Designing a minibinder against ferric uptake regulation protein

Our target is the ferric uptake regulation protein from Chlorobiaceae.

Here is its sequence: MLTQNRKKNTRERHEQARQAESIFKASMKEEGYRCTQERLTVLREIYESDSHLDADEIFVRLKKKNISISRATVYHTLDLLFKFHLVNKIDLGHKHTHYEKSYGVGNHLHIICEQCDRVVEVHSDELNRILDTLCEQNGFSLGSFSLQVFAKCQSEGKKGKCNLKAIAEKH

And here is our starting binder: QTSEEQIEIIREFIRGLQRDLRAGRLSRRDERNSREMIAYLRRLIARMFRRMARTRWLREHGGPAGAIEADRLERQ

Here is the predicted structure of the unmutated complex.
Amino acid sequence: MLTQNRKKNTRERHEQARQAESIFKASMKEEGYRCTQERLTVLREIYESDSHLDADEIFVRLKKKNISISRATVYHTLDLLFKFHLVNKIDLGHKHTHYEKSYGVGNHLHIICEQCDRVVEVHSDELNRILDTLCEQNGFSLGSFSLQVFAKCQSEGKKGKCNLKAIAEKH
Amino acid sequence: QTSEEQIEIIREFIRGLQRDLRAGRLSRRDERNSREMIAYLRRLIARMFRRMARTRWLREHGGPAGAIEADRLERQ
Repeated sequence: MLTQNRKKNTRERHEQARQAESIFKASMKEEGYRCTQERLTVLREIYESDSHLDADEIFVRLKKKNISISRATVYHTLDLLFKFHLVNKIDLGHKHTHYEKSYGVGNHLHIICEQCDRVVEVHSDELNRILDTLCEQNGFSLGSFSLQVFAKCQSEGKKGKCNLKAIAEKH
Repeated sequence: QTSEEQIEIIREFIRGLQRDLRAGRLSRRDERNSREMIAYLRRLIARMFRRMARTRWLREHGGPAGAIEADRLERQ
């Protein structure tokens, strides 16, 4: 069951990315912007991530891939992606704007580390079922939700960094 | 990828959004976002058709300079 669901979700993710690229290219052309490969890579970083990213994280990832792009171009590309309805801006109580894809993101929660700036997006079918039940018991149908959970990462001796792999493996 | 192929990809995306709206399982926020995206995408398609019509006119009536301009508009 989980293996089949992961394969289906991967195919849907690739299709969503393909559609988003086509929309972005068409929108850029109609607005008179050149849709360079560097700008397409900004879109891909967001659509291939299961989490949200701020502009600096995107810039660092692109520099690690030897992609020559300025910070100004990353910011401008993110503004265009927002204008074209391809990304959402997320307010997580931090001063940095974070971005995630507009489609293919289900209801989810954010786990925010009290010790560092790390934010983790989590999708939980169990949480959805609990919220469905609570809404029904109070005369409501569940719509959407955004939940913030403040926690402490299990990062030993290094303030400001969370070990997502180690945390996931413990569960 | 041709403009016609891009339009068809965009139309397929619109059809997906319309299916989600008809299913009636979206939140109020997600309904509004889907309707706004459909409206945007329809305007985008209309602009793409107008560009295609302009390039056709330039090739047919613009002489050698019109053909060069039509090629430039297609390469943007």

Every structure and binding effect we discuss is computed, and none is measured.

We begin with F13A/M37Q, which makes for a binder predicted to be about unchanged against the target. The binder's Phe13 rests on target Gln19, Ile23 and Tyr103, while the smaller alanine reaches only Gln19. On the binder's second helix, Gln37 gives up methionine's contact with target Ile23 but adds a hydrogen bond to the His85 backbone. Losses and gains may cancel. The starting design remains the parent sequence, our best so far.

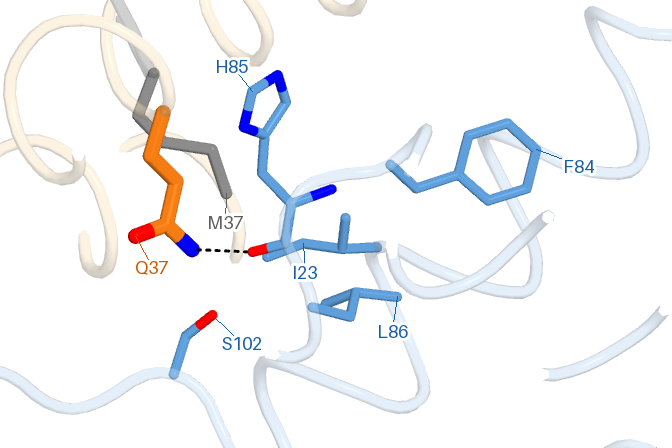
M37Q is shown with the old side chain in gray, the new one in orange, and target residues including Ile23 and His85 in blue. Dashes in these pictures mark polar contacts in a single prediction; only those that persist from model to model count as bonds in the text.

With Q6A/R47E in place, the modelled binder appears to underperform the parent sequence. Its Gln6 only grazes the target, but Arg47, on the second helix, forms a salt bridge with target Glu31 and a hydrogen bond to the Glu30 backbone. Glutamate loses both and puts a negative charge beside Glu30, the likelier source of trouble.

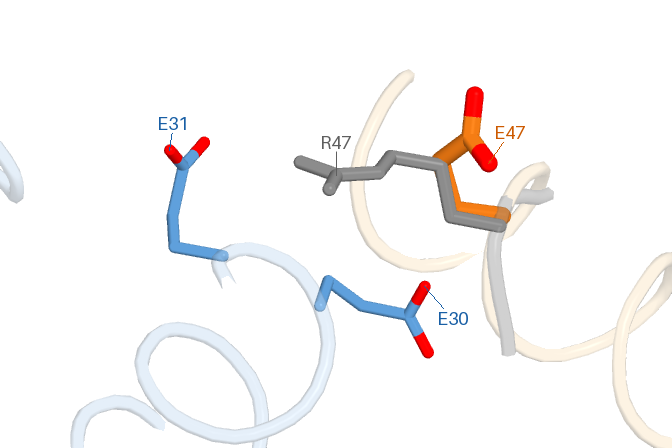
R47E lies beside target Glu30 and Glu31.

The next candidate, S3D/S27Q, probably leaves the binder holding the target more tightly, according to the prediction. Ser3, early in the first helix, hardly reaches target Lys29, whereas aspartate forms a salt bridge with it. The binder's new loop residue Gln27 only brushes target Asn107 and Asn128, and its Arg29 gains a hydrogen bond to the backbone of target Gly106. The charge pair is a plausible explanation, though it is not isolated. Both mutations join the parent sequence.

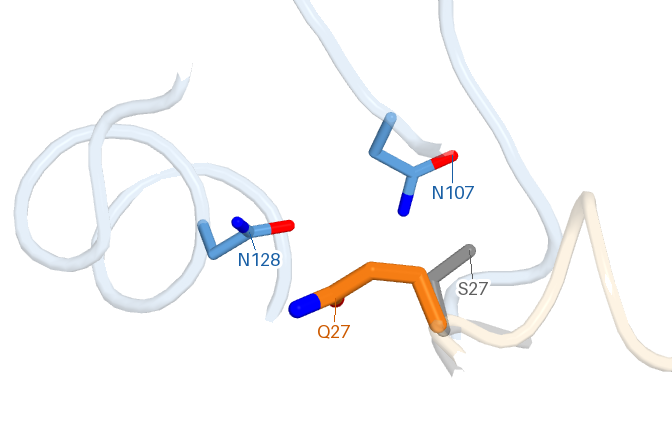
S27Q appears near target Asn107 and Asn128, with the old binder laid onto the new pose.

Here R47Y lowers predicted binding sharply. Tyrosine still leans against target Glu30, but the backbone hydrogen bond and the salt bridge to Glu31 are gone. This single mutation suggests that bulk cannot replace arginine's charge and hydrogen bonding at this acidic patch.

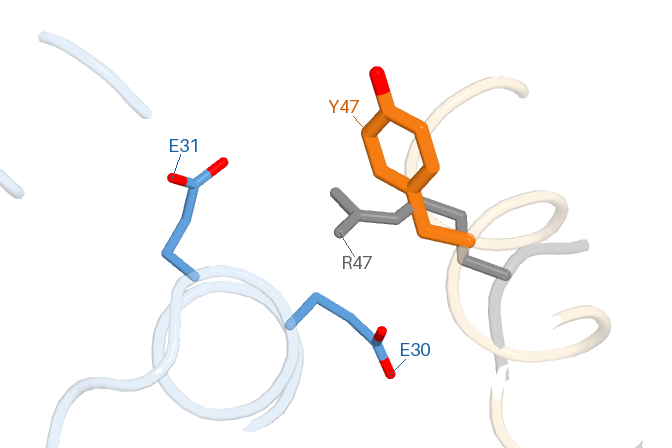
R47Y is drawn with target Glu30 and Glu31.

What L44F/E74D does to computed binding is weaken it greatly. In the parent sequence, Leu44 on the second helix sits against target Ala26 and Glu30, and Glu74 on the third skims target Lys29. The candidate has no reliable placement, so we cannot read its contacts. A rigid ring may crowd leucine's space, but that is a guess.

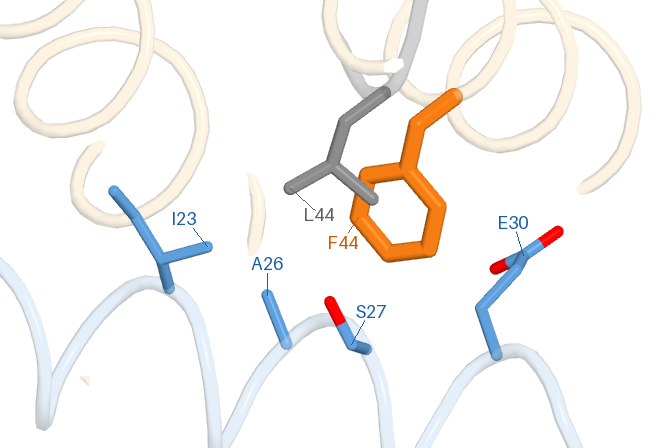
L44F is shown among target Ile23, Ala26, Ser27 and Glu30.

Against the target, Q1E makes for a better predicted binder. At the binder's tip, a glancing contact with target Ser22 becomes a hydrogen bond, and the binder's Ile9 settles back onto target Gln19. A carboxylate is a good acceptor for a serine hydroxyl, which may explain the gain. We carry Glu1 forward.

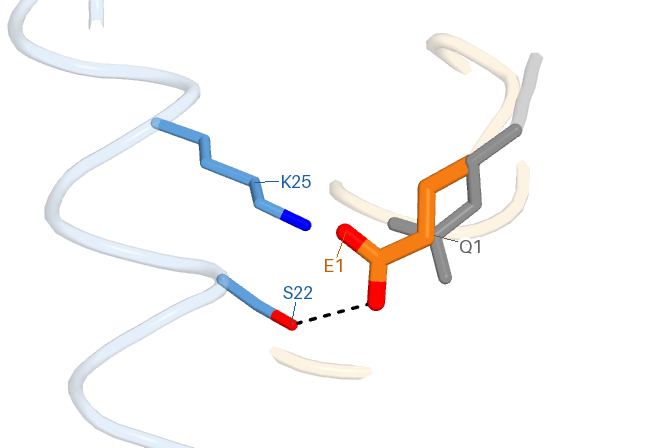
Q1E sits near target Ser22 and Lys25.

With M37Q in place by itself, the binder is expected to underperform the parent sequence. Again glutamine gains a hydrogen bond to the backbone of target His85 and loses touch with Ile23. In this setting, the polar bond apparently does not repay the lost hydrophobic contact.

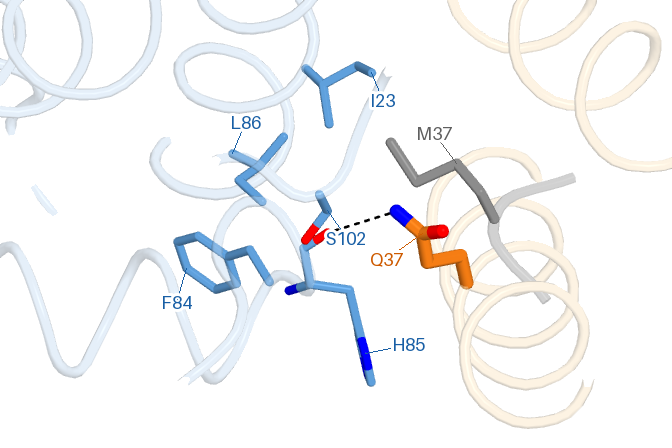
M37Q is drawn with target Ile23, Phe84 and His85.

Probably, D20Q/N33L/M37Q leaves the modelled binder gripping the target more tightly. On the second helix, Leu33 nestles against target Asn88, which asparagine scarcely reaches. On the first, Gln20 skims target Gly104 through Gly106, where aspartate has no steady contact. The binder's Gln37 makes the same trade as before.

The whole binder also shifts, and its loop residue Arg25 now lies against target Leu142 and forms a salt bridge with Asp132. All three mutations enter the parent sequence. We cannot apportion the credit, but notice that a mutation that hurts alone can belong to a combination that helps.

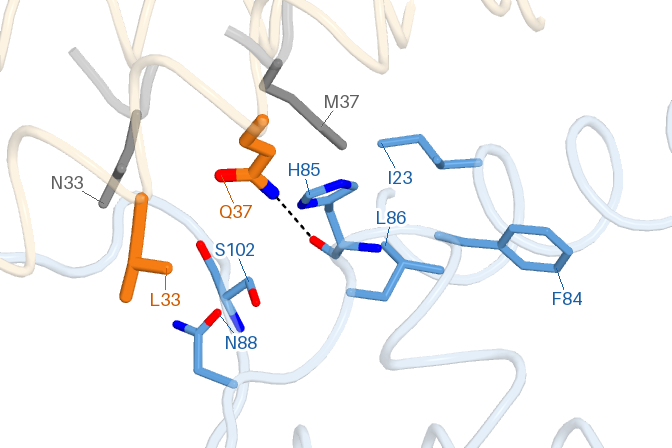
M37Q and N33L appear with target Ile23, His85 and Asn88.

Here I9L/F13L/L33I lowers predicted binding a great deal. Both new leucines on the first helix keep their predecessors' target partners, Gln19 and Ser22 for one, Ile23 and Tyr103 for the other. But the binder's Ile33 nearly loses target Asn88, the pose moves, and its Arg25 lets go of target Asp132 and Gly143. Isoleucine branches closer to the backbone and may fit less well, although any of the three could be responsible.

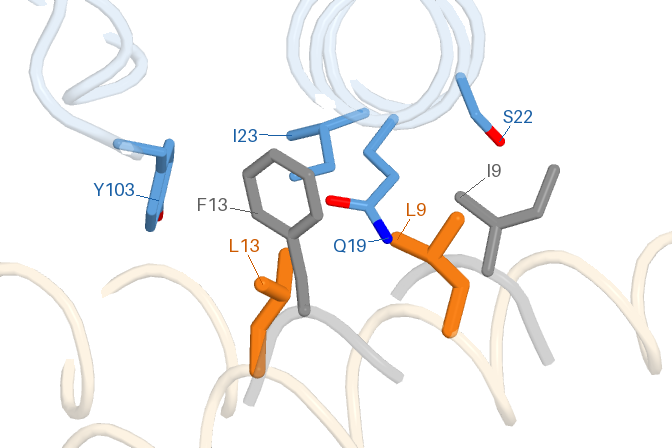
F13L and I9L face target Gln19, Ser22, Ile23 and Tyr103.

What I10V/R28Y/M48A does to expected binding is weaken it severely. In the parent sequence, Ile10 lightly touches target Ile23 and Ala26, Arg28 bonds backbone to backbone with target Phe145, and Met48 covers target Ala26 and Glu30. Alanine would offer much less surface there, but the candidate finds no dependable pose, so the cause stays open.

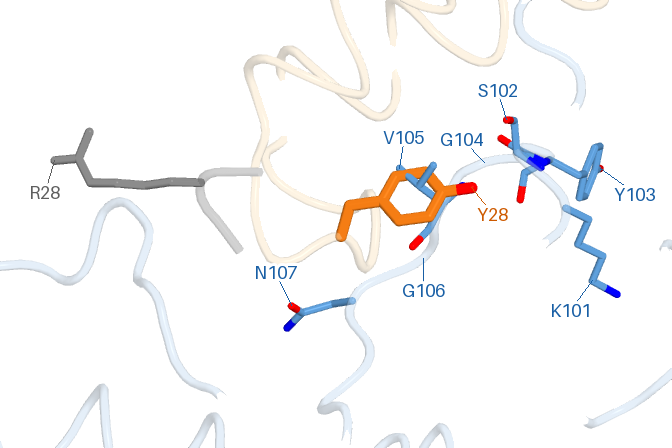
R28Y is shown near target Lys101 through Asn107, with the variant laid onto the earlier design's pose.

Against the target, Q6D/L41M/E74S makes for a far worse binder in the prediction. The binder's Gln6 now rests on target Ala26, and the shorter aspartate loses that contact. Its Met41 still meets target Ile23, and its Ser74 keeps a backbone hydrogen bond to target Lys29. Elsewhere, the binder's Glu1 loses its bond to target Ser22 and its Arg25 packs less fully, so the damage may be spread out.

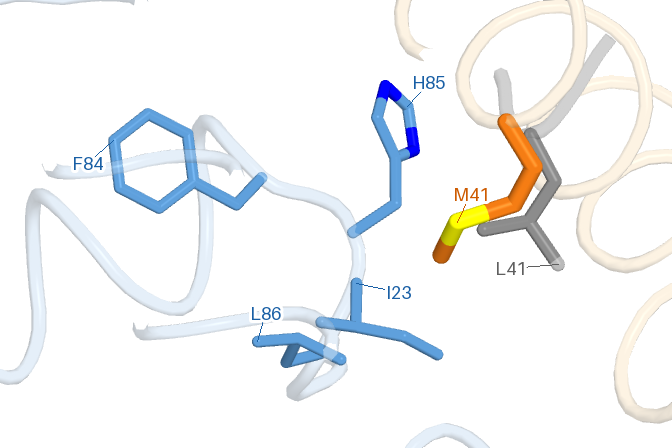
L41M lies near target Ile23, Phe84 and His85.

With Q20R/R25L/Q27S in place, the binder appears to fall short of the parent sequence in predicted binding. In its loop, Leu25 cannot make arginine's salt bridge with target Asp132, and Ser27 loses the hydrogen bonds that Gln27 by now makes to the backbones of target His108 and Leu147. The binder's Arg20 merely grazes target Tyr103. Backbone pairing with target Phe145 also disappears, suggesting that the loop's side chains help hold its main chain in position.

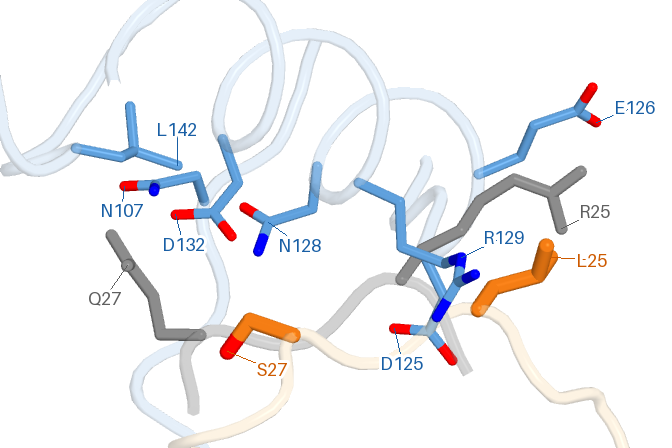
R25L and Q27S are drawn with target residues including Asp125, Asn128, Asp132 and Leu142.

F13Y/E36D probably leaves the binder attached far less tightly, as modelled. Its Tyr13 keeps target Ile23 and Tyr103 and adds Gln19, while position 36 hardly meets target His85 with either side chain. These local contacts do not explain the drop. It may relate to the binder's Arg25, which loses its packing against target Asp132 and Leu142 and its backbone bond to Gly143.

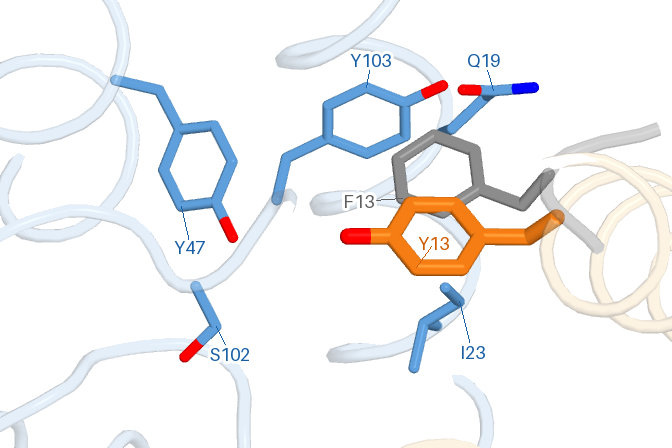
F13Y sits among target Gln19, Ile23 and Tyr103.

Here Q27E/R29G/Q76H lowers computed binding steeply. The binder's Glu27 lacks the amide that can donate hydrogen bonds to the target backbone, and those bonds vanish. Its Gly29 gives up arginine's salt bridge with target Glu100 and hydrogen bond to the Lys89 backbone, and may also loosen the second helix. Its terminal His76 gains contact with target Gly32, but its Arg25 comes away from target Asp132 and Leu142.

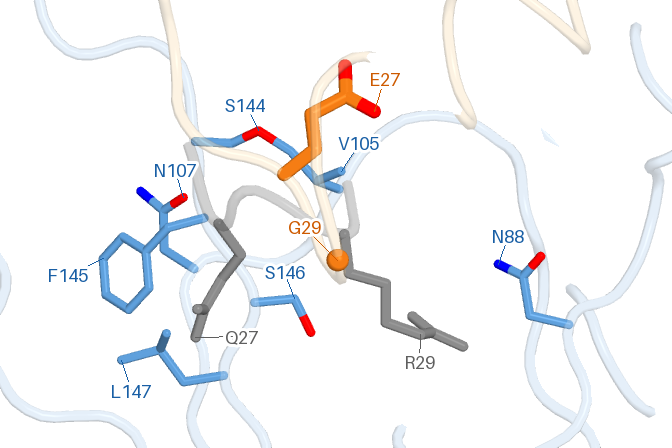
Q27E and R29G appear with target residues including Asn88, Ser144, Phe145 and Leu147.

What L33K/M48Y does to predicted binding is weaken it drastically. The binder's Leu33, against target Asn88, becomes charged, and its flexible Met48, against target Ala26 and Glu30, becomes a broad ring. Either could spoil the fit of the second helix, but without a trustworthy pose we cannot say how.

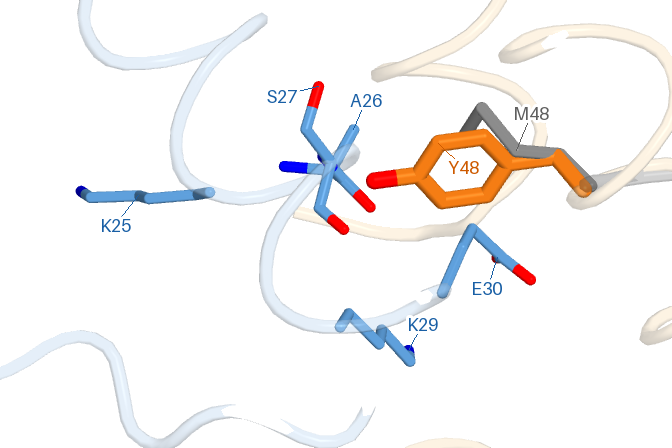
M48Y is shown by target Ala26, Lys29 and Glu30, with the variant laid onto the earlier design's pose.

Against the target, Q27S alone makes for a worse predicted binder. Glutamine lies on target Phe145 and reaches the backbones of His108 and Leu147, while serine just brushes Ser144. The binder's Arg25 also loses target Asp132 and Leu142. We can infer that glutamine's length and amide help secure the whole loop.

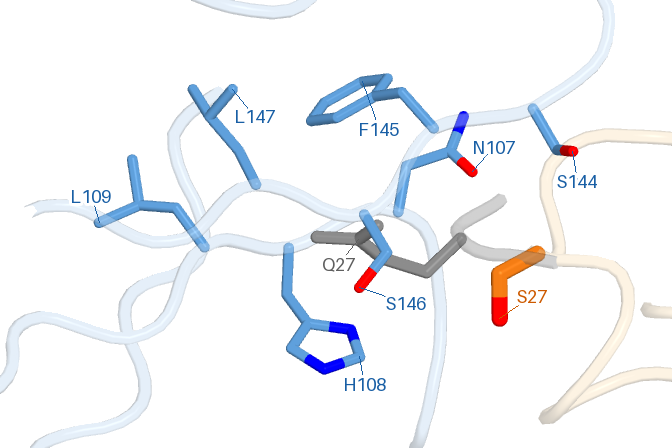
Q27S is drawn with target His108, Ser144, Phe145 and Leu147.

Our best design overall, then, carries Q1E/S3D/D20Q/S27Q/N33L/M37Q. It is predicted to bind far better than the starting design, with a confidently modelled interface.

Here is its sequence: ETDEEQIEIIREFIRGLQRQLRAGRLQRRDERLSREQIAYLRRLIARMFRRMARTRWLREHGGPAGAIEADRLERQ

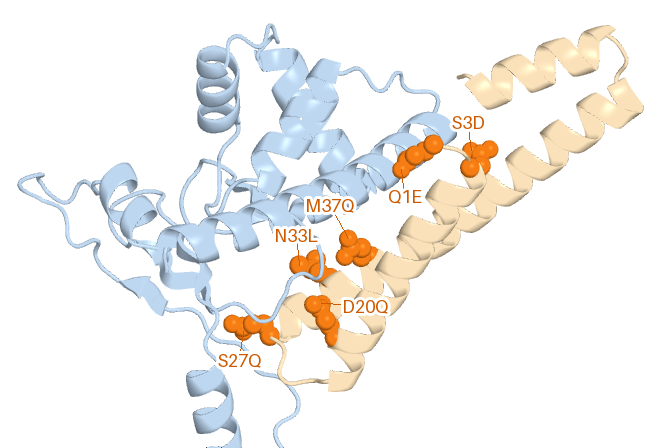
The final complex shows the target in pale blue and the binder in pale orange, with side chains that differ from the start as orange spheres.

So what does this target want? The predictions favor acidic residues at the binder's beginning, Glu1 for target Ser22 and Asp3 for target Lys29. They favor arginines facing the target's acids: binder Arg47 at Glu30 and Glu31 and, on less direct evidence, binder Arg25 at Asp132 and Arg29 at Glu100. In the binder's loop, they favor the long, neutral hydrogen bond donor Gln27, flanked by backbone pairing with target Gly143 and Phe145.

They also favor keeping the binder's hydrophobic face, Ile9, Phe13, Leu41, Leu44 and Met48, along the target helix from Gln19 to Glu30, with binder Leu33 on target Asn88. Those positions change only in combinations, so their individual needs are less certain. Binder Gln37 and Tyr40 cover target His85, though Gln37 is favored only alongside Gln20 and Leu33.

The predictions advise against an acid or a tyrosine at binder position 47, a short side chain at 27 and, more tentatively, aromatic rings at 44 or 48. And they favor caution even with conservative swaps, because several candidates that keep most local contacts lose ground at the binder's loop.